The target was a protease complex subunit PrcB family protein from Stagnimonas aquatica: MLMRGFTPATAVLAALALTACAQVSPVAEGVAQLPRKAVSGTVDFLEFVFERPELAVEVLEVARLQQCNSSGREASLEMLAGPAAVVGWEQAHALQFTDKSGELLPGLYAVAEMGERSTGGYALLVSRKAAVKDDTLYLKATFLSPSTAGMASQQLTSPCVLVALPAQAEFHRLVLVDQNNQPRARWSPLAPQ

The starting design was a helical minibinder of 63 residues: MTRFEQAKAHFEEQYGELPSHEANADFLRVLLPEPVAESLARKYSAEELERILDALGEADKAQ

Computed backbone of the complex, before any changes:
């Protein structure tokens, strides 16, 4: 039997851990003199965004690769406006996302890159459950590091994920958010080119 | 959290509260080389894949 979808119980547990920084607790008046609320503002905002079902949209992982020939060590995110843009990105990075030579359906895509790493064992996983708020699509991802046992190939890698984006939701900016609700990369058409 | 636990959280969120053959196969592809993971997915049931995942999780904790 196939089980699918986001479980509210998992989201509630994550929200409870993050909302411990919320301003409404009785301790908040004593804690209001600490920088906690100011520091956690972005995390609280992202927790709120991912918990709201009316903001939820679905994205689809098309492919995950371990070697995307990334140009740097920082995470990056880029919107690709259709299959031709995906092919152009593949050519620029000397790769193919699928063994079918990249036959993709029409629509919007994004590529999320973890960045260059000195070993294997890293992975970037993008959640199917994304959110749109204030003209921005928020992609949630898990950034995996190698096991602490230390056994990993000694080859350069650079994981990335090709994601199909929803056509029916309006947004012009992208943000990649990690498993701790920290922003890791952004894309905007207004960014310096 | 260990690498296994972080990956498990991702797949539980994506596929829901009960393990399935699809979810377990996708999880294995993150943990093992793709040809190995695909071979196991073709050979074993959802419950057998779950036992394999449990063993991989125990091995990760034993580091």
């Amino acid at each position: 039997m196939l089980m699918r979808g986001f479980t509210p119980a998992t989201a509630v547990l994550a929200a409870l851990a993050l909302t411990a920084c919320a301003q409404v607790s009785p301790v908040a008046e004593g804690v209001a003199q600490l920088p906690r609320k100011a520091v956690s503002g972005t995390v609280d905002f992202l927790e709120f965004v991912f918990e709201r079902p009316e903001l939820a949209v679905e994205v689809l992982e098309v492919a995950r690769l371990q070697q995307c020939n990334s140009s740097g060590r920082e995470a990056s995110l880029e919107m690709l406006a259709g299959p031709a843009a995906v092919v152009g990105w593949e050519q620029a990075h000397a790769l193919q996302f699928t063994d079918k030579s990249g036959e993709l359906l029409p629509g919007l895509y994004a590529v999320a890159e973890m960045g260059e790493r000195s070993t294997g064992g890293y992975a970037l996983l993008v959640s199917r459950k994304a959110a749109v708020k204030d003209d921005t699509l928020y992609l949630k991802a898990t950034f995996l590091s190698p096991s602490t046992a230390g056994m990993a190939s000694q080859q350069l890698t650079s994981p990335c994920v090709l994601v199909a984006l929803p056509a029916q939701a309006e947004f012009h900016r992208l943000v990649l958010v990690d498993q701790n609700n920290q922003p890791r990369a952004r894309w905007s058409p207004l960014a310096p080119q | 959290m260990t690498r296994f636990e972080q990956a498990k959280a991702h797949f539980e969120e994506q596929y829901g509260e009960l393990p399935s053959h699809e979810a377990n196969a996708d999880f294995l592809r993150v943990l093992l080389p793709e040809p190995v993971a695909e071979s196991l997915a073709r050979k074993y049931s959802a419950e057998e894949l779950e036992r394999i995942l449990d063993a991989l999780g125990e091995a990760d904790k034993a580091q």

The site comprised strand and loop residues of the target, chiefly from Gly121 to Lys129 and from Lys140 to Ser147, together with Arg64. The binder's first helix lay across it, with Arg3 and Gln6 against target Leu144, and His10 and Phe11 against target Leu125. From the second helix, Val30 also met Leu125, and Asp26 formed a salt bridge with target Arg64.

All structures and binding effects described here were inferred by computation, not observed.

## Design 1: serine at position 10

The first design had serine in place of the binder's His10, whose ring rested against target Leu125 and Val126. The predicted outcome was a large loss of affinity, and the starting design remained the current lead. The variant could not be placed reliably on the target, probably because serine was too small to replace the ring's contact surface.

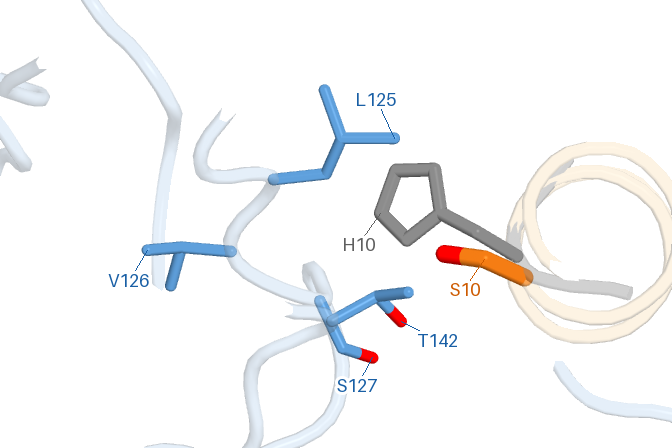
Serine (orange) in place of His10 (gray), overlaid on the earlier pose, with target Leu125, Val126, Ser127 and Thr142 in blue. Only one of the repeated predictions is pictured each time, with dashes for its possible hydrogen bonds; the text counts only contacts that most of the models share.

## Design 2: arginine at position 34

Arginine took the place of Glu34, a third-helix residue with no persistent target contact. This was a predicted gain for binding, and the design became the current lead. Arg34 only grazed target Arg64, a like charge, which hardly explained the gain. The benefit may have been indirect: new hydrogen bonds joined the Arg3 backbone to target Ser147 and Gln6 to the backbone of target Ser145, although some other contacts were lost.

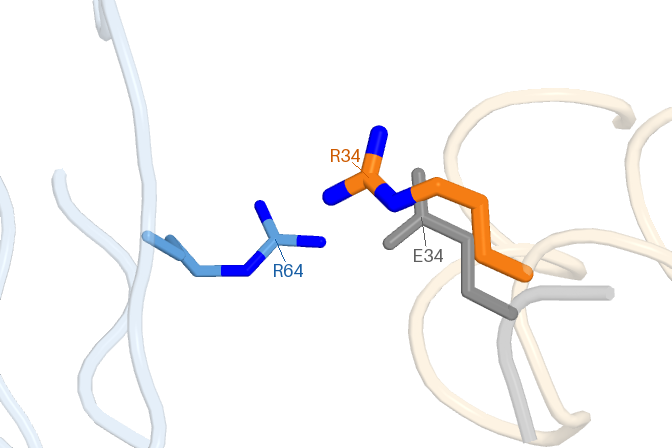
Arginine in place of Glu34, with target Arg64.

## Design 3: glutamate at position 19

Glutamate replaced Pro19, a binder loop residue that made no lasting contact with the target. With this substitution, recognition was predicted to improve, and Glu19 was carried forward alongside Arg34. The glutamate did not engage the target either. Binder Gln6 gained a further hydrogen bond to target Ser145, but the contacts did not reveal how the loop change helped.

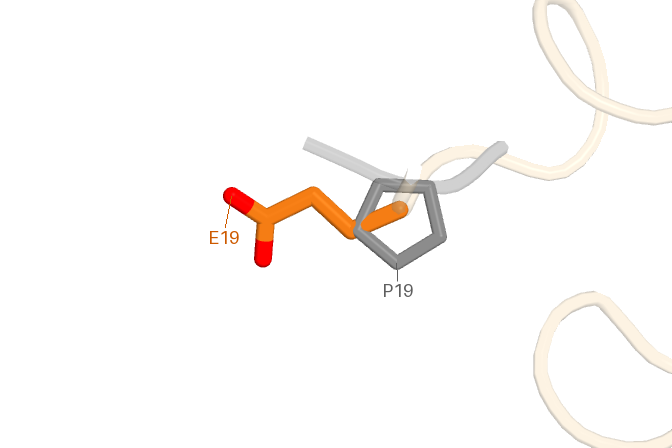
Glutamate in place of Pro19, with no target residue close enough to show.

## Design 4: proline at position 60

This design had proline in place of Asp60, which in the current lead hydrogen-bonded from the fourth helix to target Ser147. The prediction was a large loss of affinity, so the substitution was dropped. Pro60 had no stable target contact, and Gln6 lost both hydrogen bonds to target Ser145. Besides removing a polar group, proline may have distorted the helix.

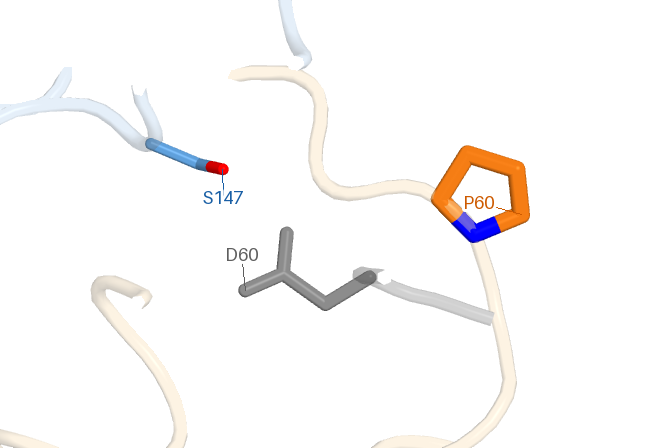
Proline in place of Asp60, with target Ser147.

## Design 5: tyrosine at position 60

Tyrosine was next tried in place of Asp60, the partner of target Ser147. As modelled, it was a severe loss for binding relative to the current lead. The tyrosine lay against Ser147 without a hydrogen bond, while Arg3 and Gln6 gave up contacts with target Leu144, Ser145 and Ser147. Added bulk apparently could not compensate for the polar interaction.

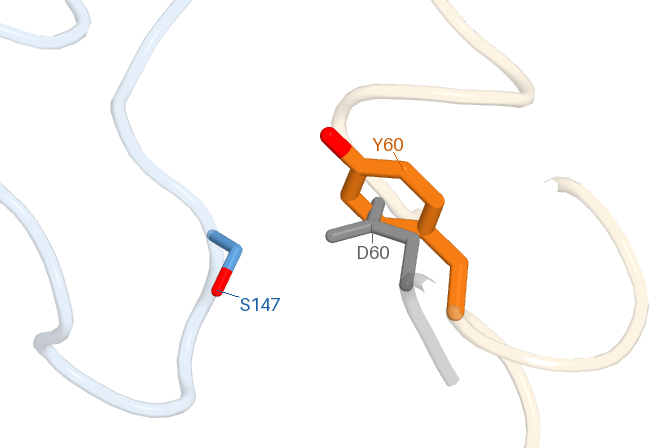
Tyrosine in place of Asp60, with target Ser147.

## Design 6: glutamine at position 60

Glutamine in place of Asp60 exchanged the carboxylate bonded to target Ser147 for a longer, neutral amide. Recognition was predicted to deteriorate, though less than with proline or tyrosine, and the current lead stood. Gln60 touched Ser147 but formed no hydrogen bond, suggesting that polarity was insufficient without aspartate's length or charge.

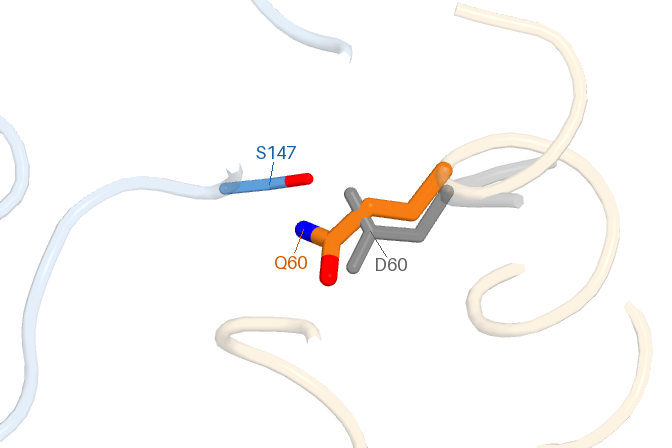
Glutamine in place of Asp60, with target Ser147.

## Design 7: leucine at position 60

Leucine in place of Asp60 put a nonpolar side chain of similar shape where the bond to target Ser147 had been. The computed result was a steep fall in affinity, and aspartate was retained. Leu60 made no sustained target contact. All four replacements had lost the Ser147 hydrogen bond, making it the likeliest common cause.

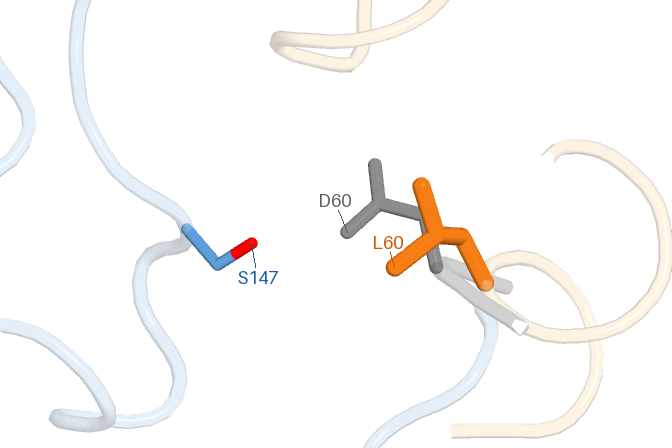
Leucine in place of Asp60, with target Ser147.

## Design 8: serine at position 6

Serine replaced Gln6 in the first helix, where the glutamine leaned on target Leu144 and hydrogen-bonded to both the backbone and side chain of Ser145. This amounted to a large predicted loss for binding and was not kept. Ser6 merely brushed target Thr142 and Leu144, and binder His10 lost its hold on Thr142. Serine was probably too short to reach glutamine's partners.

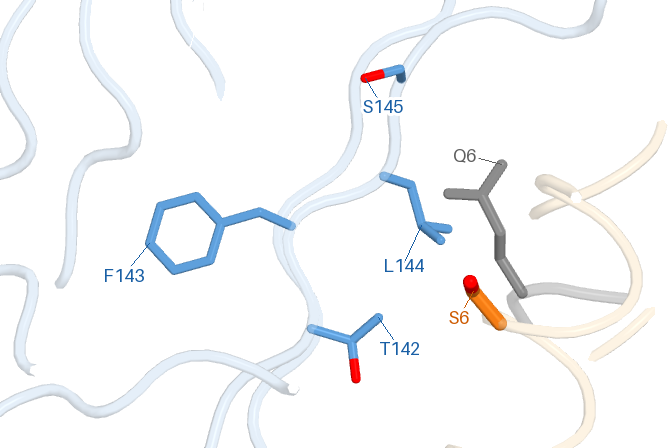
Serine in place of Gln6, with target Thr142, Phe143, Leu144 and Ser145.

## Design 9: histidine at position 15

Histidine stood in place of Tyr15, a first-helix residue that lay against target Arg128. Recognition was expected to deteriorate sharply, leaving the current lead unchanged. His15 kept no regular target contact, and the hydrogen bonds from Gln6 to target Ser145 disappeared. The larger tyrosine ring, a common partner for arginine, may have helped to position the whole helix.

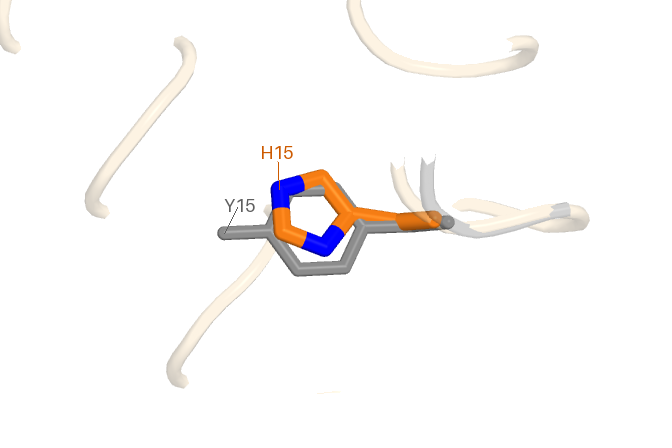
Histidine in place of Tyr15, with the earlier binder overlaid on the new pose and no target residue near enough to show.

## Design 10: serine at position 10 in a new background

Serine in place of His10 was repeated, now alongside Glu19 and Arg34. Here the histidine touched target Leu125, Val126, Ser127 and Thr142, and hydrogen-bonded to the last. The predicted outcome was a large loss of affinity, and His10 stayed. Again no dependable binding arrangement emerged, consistent with the ring anchoring the binder across both segments of the site.

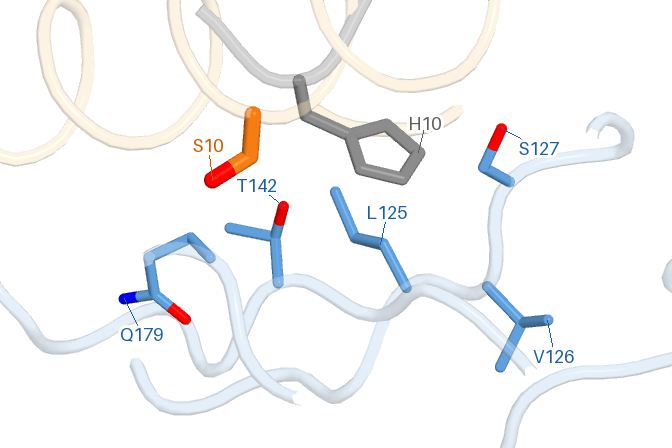
Serine in place of His10, overlaid on the earlier pose, with target Leu125, Val126, Ser127, Thr142 and Gln179.

## Design 11: histidine at position 6

Histidine took the place of Gln6, the partner of target Leu144 and Ser145. By prediction it was a loss for binding, and it was set aside. The binder shifted, with His6 meeting target Thr142 and Gln179 instead. Like serine, histidine failed to reproduce glutamine's bonds to Ser145, though its new contacts may have softened the penalty.

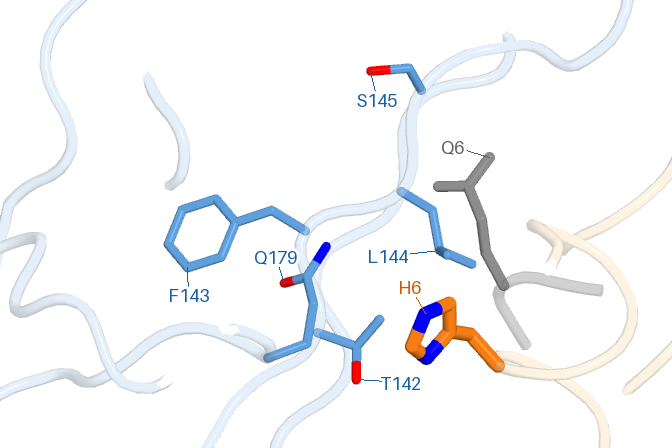
Histidine in place of Gln6, with target Thr142, Phe143, Leu144, Ser145 and Gln179.

## Design 12: leucine at position 7

This design had leucine in place of Ala7, which sat in the first helix against target Leu144. Recognition was predicted to become far poorer, so alanine remained. Leu7 reached both target Leu125 and Leu144, but hydrogen bonds from Gln6 to target Ser145 and from Asp60 to target Ser147 were lost. The larger side chain may have wedged these polar partners apart.

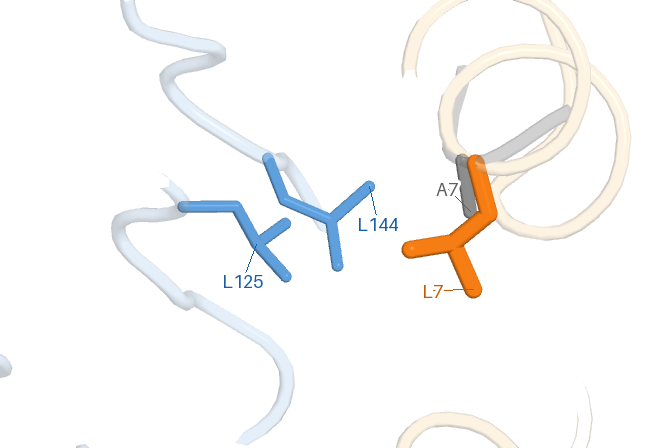
Leucine in place of Ala7, with target Leu125 and Leu144.

## Design 13: asparagine at position 2

Asparagine replaced Thr2, which preceded the first helix and lightly touched target Ser147. The computed outcome was a loss of affinity, and the current lead was kept. Asn2 held no contact with the target, and Gln6 lost one hydrogen bond to target Ser145. Threonine may have set the start of the helix more favorably, although the contacts offered little evidence.

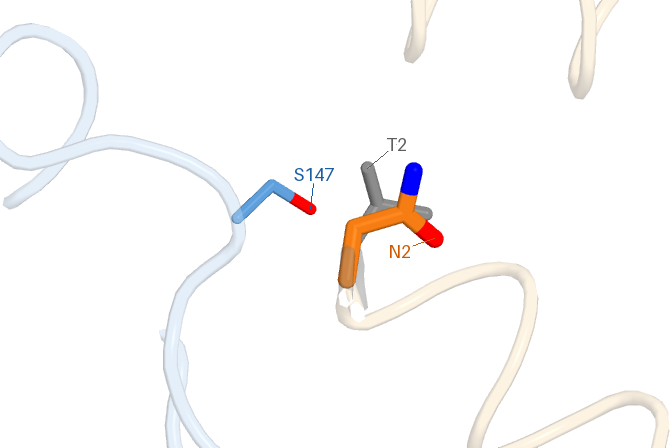
Asparagine in place of Thr2, with target Ser147.

## Design 14: threonine at position 4

Threonine was put in place of Phe4, a first-helix residue that only skimmed target Ser147. As modelled, this was a gain for binding, and Thr4 joined Glu19 and Arg34 in the current lead. Its contact with Ser147 was equally marginal, while binder Gln14 gained contact with target Ser127. Removing the bulky ring may have let the helix settle better.

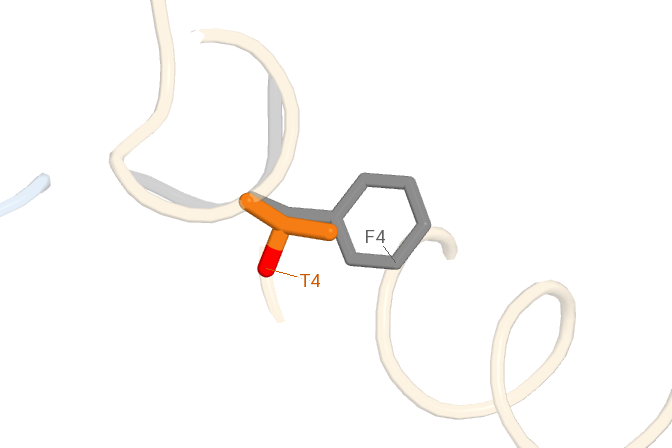
Threonine in place of Phe4, with no target residue close enough to show.

## Design 15: methionine at position 14

Methionine replaced Gln14, which reached from the first helix to target Ser127 and Arg128 and hydrogen-bonded to the Arg128 backbone. With this substitution, recognition was predicted to deteriorate greatly, and glutamine was retained. Met14 touched the same residues and bonded through its backbone to target Lys129, but the binder shifted. The loss probably reflected the missing amide and its bond to Arg128.

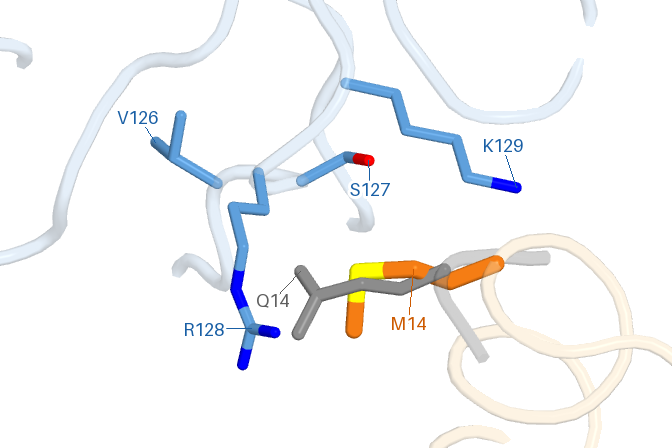
Methionine in place of Gln14, with target Val126, Ser127, Arg128 and Lys129.

## The resulting binder

Design 14 was the best overall and was predicted to bind far better than the starting design. It carried threonine in place of Phe4, glutamate in place of Pro19 and arginine in place of Glu34.

Its sequence was: MTRTEQAKAHFEEQYGELESHEANADFLRVLLPRPVAESLARKYSAEELERILDALGEADKAQ

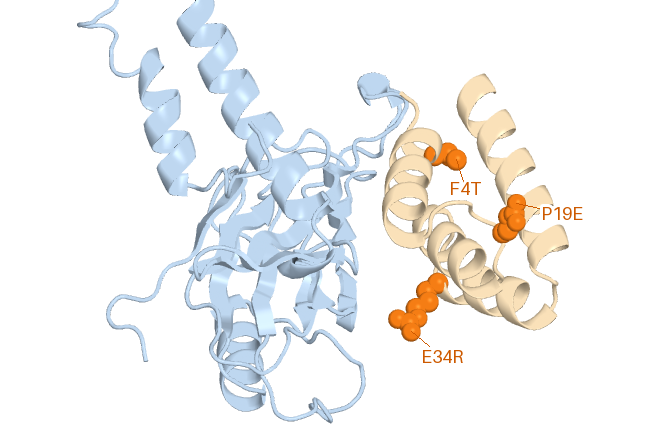
The final complex, with the target in pale blue, the binder in pale orange, and the substituted Thr4, Glu19 and Arg34 side chains as orange spheres.

## What the target favored

The predictions favored a binder helix that combined close packing on target Leu125 and Leu144 with precisely placed hydrogen bonds. His10 supplied a polar ring spanning target Leu125 and Thr142. Glutamines at positions 6 and 14 bonded to the target backbone at Ser145 and Arg128. A small alanine suited position 7, tyrosine suited position 15, and a short carboxylate at position 60 served target Ser147. Binder Arg3 on target Gly121 and Pro146, Phe11 and Val30 on target Leu125, and a salt bridge from Glu22 to target Arg128 also lined the interface, but were not varied.

The predictions argued against shrinking His10, enlarging Ala7, or replacing the hydrogen-bonding side chains at positions 6, 14 and 60. Every predicted gain came from a position with little or no direct contact, although the loss at Thr2 showed that the periphery was not uniformly tolerant.